The target is 2-C-methyl-D-erythritol 4-phosphate cytidylyltransferase from Nocardia farcinica, an enzyme of isoprenoid precursor synthesis. Its site consists of a beta strand and the helices and loops beside it.

Target sequence: MNDADNDGSVVALVPAAGRGVRLGEKSPKAFVPVGGTPMVRLAVDGLLAAGVVDRIIVMVPAEWVESAVALLPPSEVVRVVVGGAERTDSVRAGLAAAPDAGYFLVHDAARALTPPALIGRIVGELRAGRRAVVPALPVVDTVKSVDAAGVVTGTPDRAALRAVQTPQGFTADLLRAAYAADVPATDDAGLVERLGEPVHTVAGDPLAFKITTPLDLRLAETLLDRRAAL

Starting minibinder, 89 residues: GRLRRLAQNLYDDLKAQYDIPEDVLDELVRELSDLLEDPDVSIASARQRNGRYTVELEMRPRARILTMRVYDEDGDEINRVALKPRRRR

Co-folded model of the target and the binder:
Amino acid sequence: MNDADNDGSVVALVPAAGRGVRLGEKSPKAFVPVGGTPMVRLAVDGLLAAGVVDRIIVMVPAEWVESAVALLPPSEVVRVVVGGAERTDSVRAGLAAAPDAGYFLVHDAARALTPPALIGRIVGELRAGRRAVVPALPVVDTVKSVDAAGVVTGTPDRAALRAVQTPQGFTADLLRAAYAADVPATDDAGLVERLGEPVHTVAGDPLAFKITTPLDLRLAETLLDRRAAL
Amino acid sequence: GRLRRLAQNLYDDLKAQYDIPEDVLDELVRELSDLLEDPDVSIASARQRNGRYTVELEMRPRARILTMRVYDEDGDEINRVALKPRRRR
Repeated sequence: MNDADNDGSVVALVPAAGRGVRLGEKSPKAFVPVGGTPMVRLAVDGLLAAGVVDRIIVMVPAEWVESAVALLPPSEVVRVVVGGAERTDSVRAGLAAAPDAGYFLVHDAARALTPPALIGRIVGELRAGRRAVVPALPVVDTVKSVDAAGVVTGTPDRAALRAVQTPQGFTADLLRAAYAADVPATDDAGLVERLGEPVHTVAGDPLAFKITTPLDLRLAETLLDRRAAL
Repeated sequence: GRLRRLAQNLYDDLKAQYDIPEDVLDELVRELSDLLEDPDVSIASARQRNGRYTVELEMRPRARILTMRVYDEDGDEINRVALKPRRRR
């Protein structure tokens, strides 16, 4: 693909229909506030601020569509659609809502502080011709494999391991093909790997951590306060 | 004007899935525009059938939420897309 052919639209899909049942939450986890602002709002703000995303589709439970629209930034490129029962159903709904997309980014709402520069790196690699790109960090701790009883069975070489983040970026045709099979995977790149296509990494960012615990939430609030002071 | 452009955005998200002709969109926008001429209206909606599907366009002018819904032949809602435009155009 030459430079004249790199104008396909970039559509970010933000699955946000998952419930926060582990903490007794009745609302989707993506709407938990960080410093008074829902995580999904912060994630969408970051996607907008990157300046390389043409449309953002947020997938929420049907009963949350109007509430989600009210909590998201007013913008003509941000759309809310009904997601599905599982994360993959929500991503399928987003894929269907953007049939003309050239590229997709699939992004966790819980990575609310993801820097715009990281988003730009992913899009840059896609436009340069890569078909599947994920951000990744080196693994810092030793990792052990275990059996069903929890007994250690080995120590993988951590120099050959990476901790992946989102957004994960794909050409639209590849991501659609990956979602055509109804097979589970832990991330979207995992579905693409099943097609035998290479998945490339770029440098991730510690700020793109997933907010999953009360400690993560406190850290995110502290980091957000420092951004607001600038 | 502005309503037509915003409705086009939602329509574009739906049209490939449901084979909805553009004249359905035009009729929805015209009918909704007429309903919104009343300054006391808090919610207005218009519906048009395109064969197998019914499409609804709803505006909540104070909240500035525009919603498009698709219903099947049985009247069940099968899709919905919404946006909140910026206050100043």

Every structure and binding outcome here comes from prediction, with nothing measured. Each variant is made from the best design so far, called the parent sequence, and compared with it. Changes are always in the binder.

## Variant 1

Q: In the first helix, N9 hydrogen-bonds to target R79, and D13 forms salt bridges with target R55 and R79. On the fourth strand, R80 contacts target A62, V65 and E66. What do N9L, D13P and R80A do?

A: The modelled interaction gets much weaker, and the binder has no reliable placement. Lost salt bridges may contribute, but no single change can be blamed.

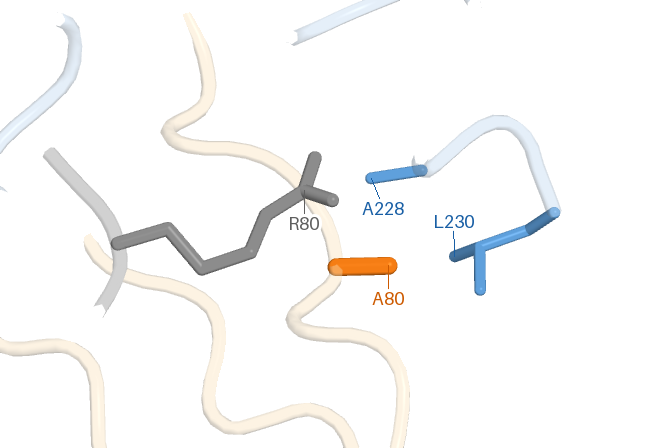
R80A with target A228 and L230; close-ups show old side chains in gray, new ones in orange and target residues in blue. Dashes in these pictures mark polar contacts in a single prediction; some don't hold up in repeat predictions, and the text doesn't count them.

## Variant 2

Q: N9 lies against target R79, while E37, in the second helix, has no lasting target contact. How does N9L with E37A fare?

A: It is predicted to bind far worse. No dependable binding arrangement emerges, so contacts cannot explain why.

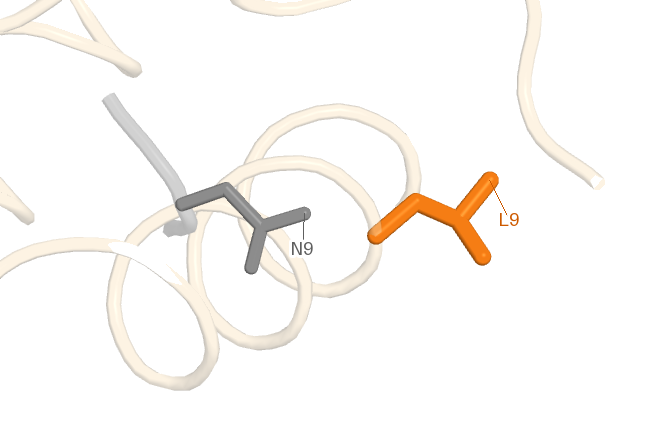
The binder's N9L change.

## Variant 3

Q: R80 forms a salt bridge with target E66, and P85, further along the fourth strand, grazes target P74 and E76. What follows from R80A and P85Y?

A: The modelled interaction gets stronger, making this the parent sequence. Both new residues only brush the target, but binder R60 now pairs with target E66, and binder I65 and A82 gain contacts with target A70 and V69, respectively. The sheet may settle more comfortably, despite losing some other contacts.

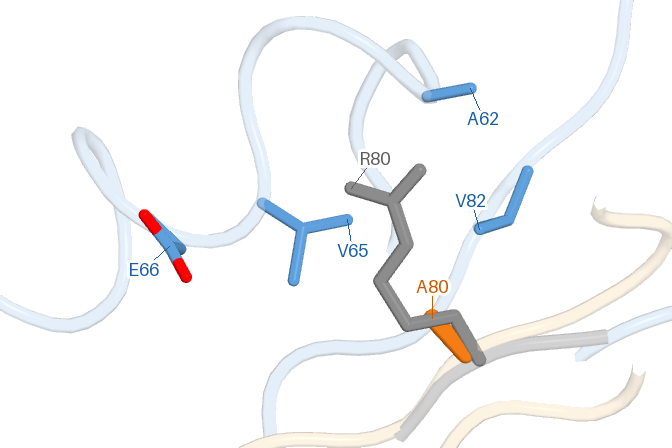
R80A with target A62, V65, E66 and V82.

## Variant 4

Q: In the binder's sheet, E58 sits near the like-charged target E66, I65 rests on target V69 and A70, and V81 meets target R79 and V81. What about E58K, I65M and V81I?

A: This variant underperforms in silico. K58 hardly reaches target E66, M65 contacts target E66 and V69, and I81 keeps the same partners. Reversing the charge yields no salt bridge, and the longer hydrophobic side chains may fit less well.

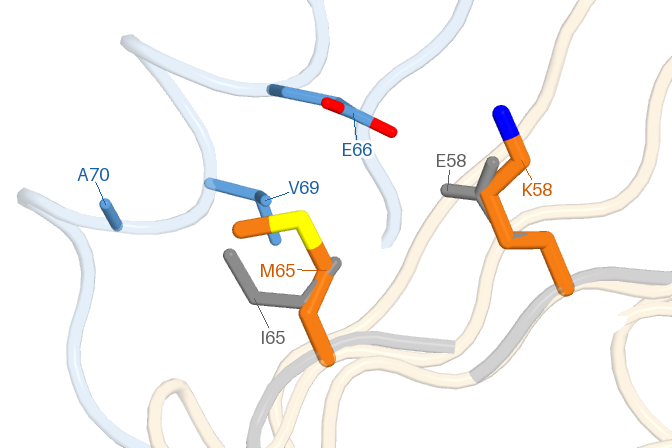
I65M and E58K with target E66, V69 and A70.

## Variant 5

Q: D13 pairs with target R55 and R79, Q17 hydrogen-bonds to the backbone of target A96, and R64 grazes target P74. What do D13F, Q17W and R64L bring?

A: Predicted binding is far worse, with no convincing docked position. Bulky aromatics may be poor substitutes for the first helix's polar contacts.

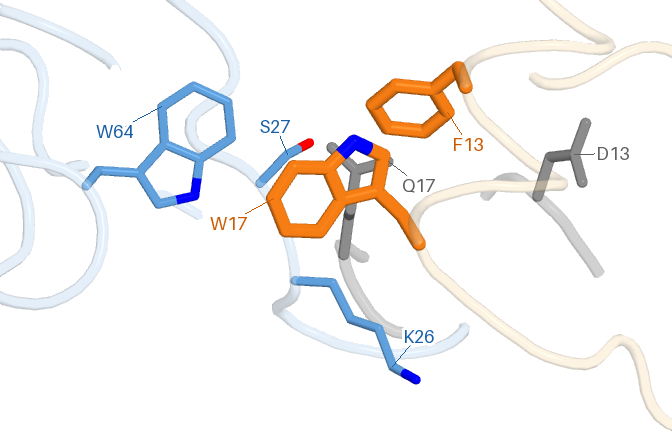
Q17W and D13F with target K26, S27 and W64.

## Variant 6

Q: A80 skims the target strand, A82 touches target V69 and pairs backbones with target V80, and loop residue R86 holds target P74. How do A80I, A82I and R86I fare?

A: They underperform badly in silico, leaving the binder's position uncertain. Branched side chains may crowd the paired strands, and isoleucine cannot make arginine's side-chain hydrogen bond.

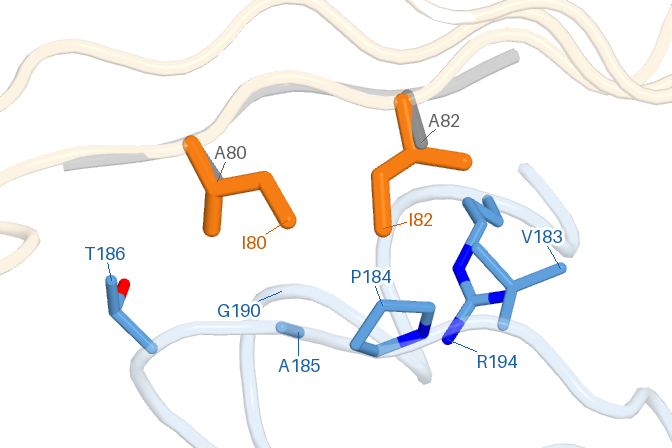
A82I and A80I with target V183, P184, A185, T186, G190 and R194.

## Variant 7

Q: In the first helix, R5 forms a salt bridge with target E76, as D13 does with target R55 and R79. What happens with R5N and D13H?

A: The modelled interaction gets weaker. N5 has no steady partner, while H13 touches target I57 and hydrogen-bonds to target R79 and A97. These contacts apparently do not repay the lost charge pairs.

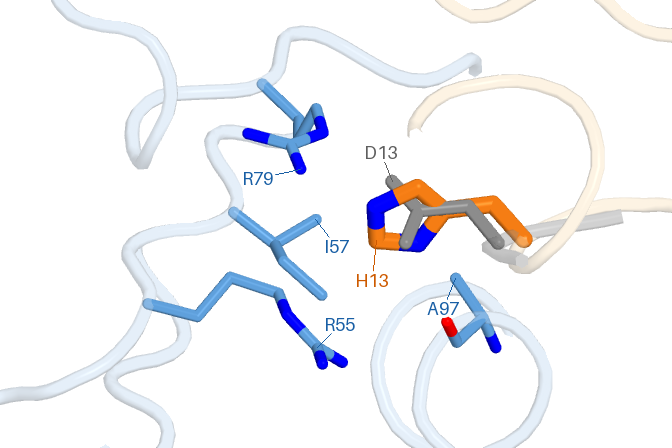
D13H with target R55, I57, R79 and A97.

## Variant 8

Q: N9 and D13 both contact target R79, and D13 also reaches target R55. What do N9L and D13P do in the present parent sequence?

A: The variant is predicted to bind better and becomes the parent sequence. L9 keeps the backbone hydrogen bond with target R79 and adds packing against target E76, while P13 rests on target A97. Nonpolar packing may compensate for the salt bridges.

This design differs from variant 1 only by P85Y, so position 85 matters greatly in this background, although its light contact does not explain why.

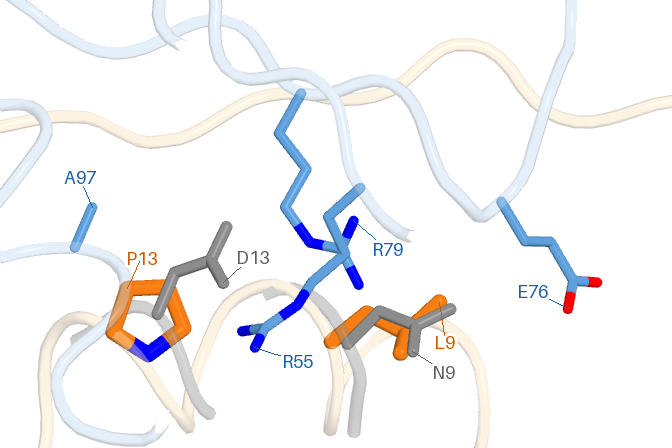
D13P and N9L with target R55, E76, R79 and A97.

## Variant 9

Q: P13 touches target A97, and A82 contacts target V69 and V80. What comes of P13V and A82I?

A: The modelled interaction gets far weaker, and no trustworthy complex forms. A82I also appears in variant 6, which suggests limited room here, though it is never tested alone.

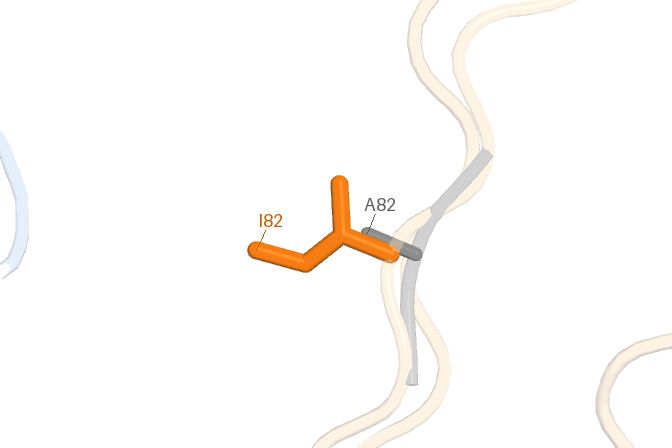
The binder's A82I change.

## Variant 10

Q: Binder V81 lies against target R79 and V81, and Y85 brushes target P74. How do V81R and Y85V perform?

A: They underperform by a wide margin in silico, with no settled placement. Arginine may be repelled by target R79, and losing the tyrosine may also matter.

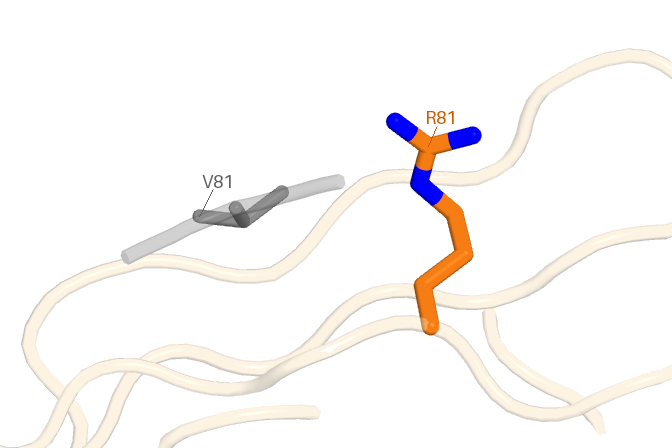
The binder's V81R change.

## Variant 11

Q: P13 rests on target A97, while V55, on the second strand, has no steady target partner. What do P13D and V55L do?

A: Predicted binding is essentially unchanged, and the parent sequence stays. D13 regains salt bridges with target R55 and R79, while L55 remains off the interface. Aspartate and proline seem comparable here, hinting that L9 matters more to variant 8's gain.

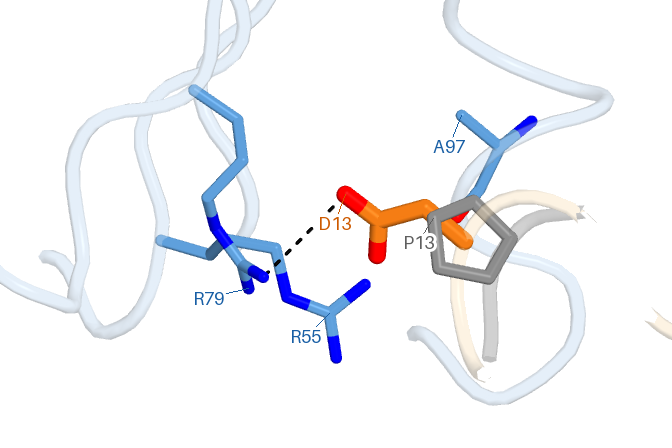
P13D with target R55, R79 and A97.

## Variant 12

Q: L9 contacts target E76 and R79, and E58 lies near target E66. What is the effect of L9R and E58K?

A: The variant is predicted to bind much worse and cannot be placed reliably. Another positive charge beside target R79 may be unfavorable, though E58K could share the blame.

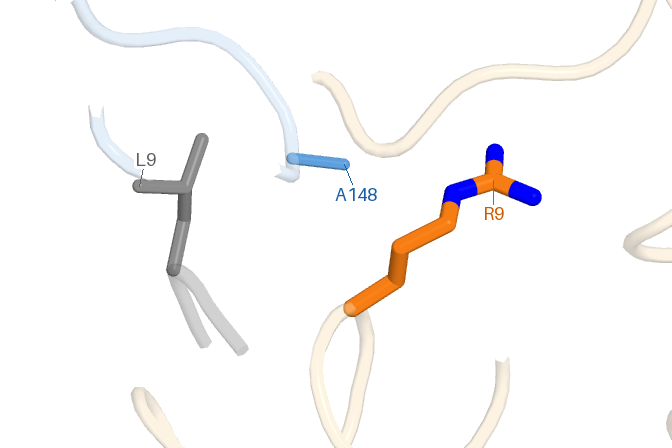
L9R with target A148.

## Variant 13

Q: Loop residue D19 and strand residue V55 make no lasting target contact, while E58 sits close to target E66. What about D19G, V55I and E58S?

A: This variant outperforms in silico and becomes the parent sequence. None of the new residues steadily touches the target, but binder I65 and T67 now engage target E66, and L83 meets target R79. A small neutral residue at 58 plausibly relieves repulsion, though the three changes are not separated.

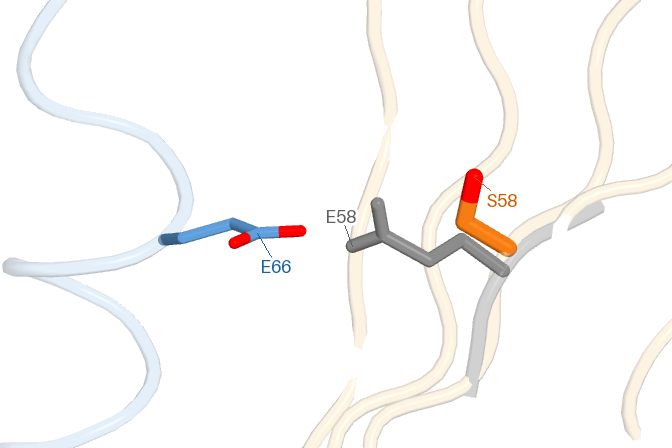
E58S with target E66.

## Variant 14

Q: P13 touches target A97. K84, on the fourth strand, hydrogen-bonds to the backbones of target A70 and S75 and lies against target P74. What follows from P13I and K84F?

A: The modelled interaction gets much weaker. I13 contacts target R79 and A97, and F84 touches target P74 and S75 but loses both hydrogen bonds. Binder R5, L6 and L9 also let go of target E76, suggesting that the added bulk shifts the helix.

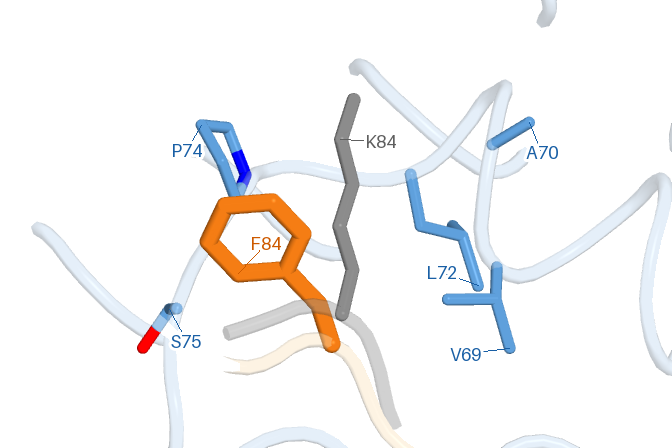
K84F with target V69, A70, L72, P74 and S75.

## Variant 15

Q: M59, on the second strand, and loop residues A63 and D76 have no steady target contacts. What do M59G, A63E and D76N do?

A: The variant is predicted to bind worse. The new residues stay off the interface, yet I65 loses target E66 and L83 loses target R79. The effect looks indirect, perhaps because glycine loosens the sheet.

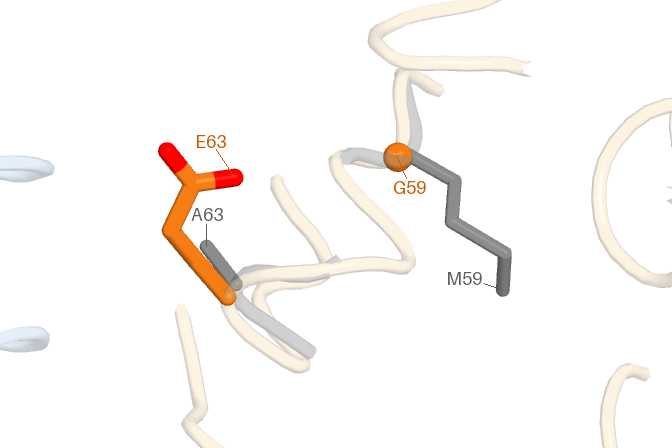
The binder's M59G and A63E changes.

## What the predictions favor

The best design is variant 13, which carries N9L, D13P, D19G, V55I, E58S, R80A and P85Y. It is predicted to bind far better than the start, with a confidently modelled interface.

Final sequence: GRLRRLAQLLYDPLKAQYGIPEDVLDELVRELSDLLEDPDVSIASARQRNGRYTIELSMRPRARILTMRVYDEDGDEINAVALKYRRRR

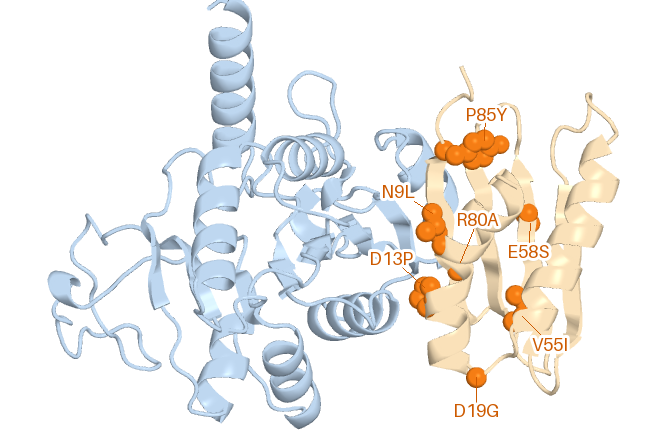
The final complex, with the target pale blue, the binder pale orange and side chains that differ from the start as orange spheres.

The predictions favor a binder strand running along the target's, with binder A80, A82 and K84 pairing backbones with target V82, V80 and S75. Small side chains suit 80 and 82, valine suits 81, and lysine at 84 reaches the backbone of target A70. Tyrosine is preferred to proline at 85, and binder R86 holds target P74.

Around target E66, the favored arrangement has binder R60 and R69 supplying positive charge, T67 a hydrogen bond and I65 hydrophobic packing, with a neutral residue at 58. On the helix, binder R5, L6 and L9 engage target E76, Q17 meets target A96, and position 13 accepts proline or aspartate.

Judging from combined changes, the predictions disfavor bulk at binder positions 80 and 82, arginine at 9 or 81 beside target R79, aromatics at 13, 17 or 84, branched hydrophobic residues at 13, and glycine at 59.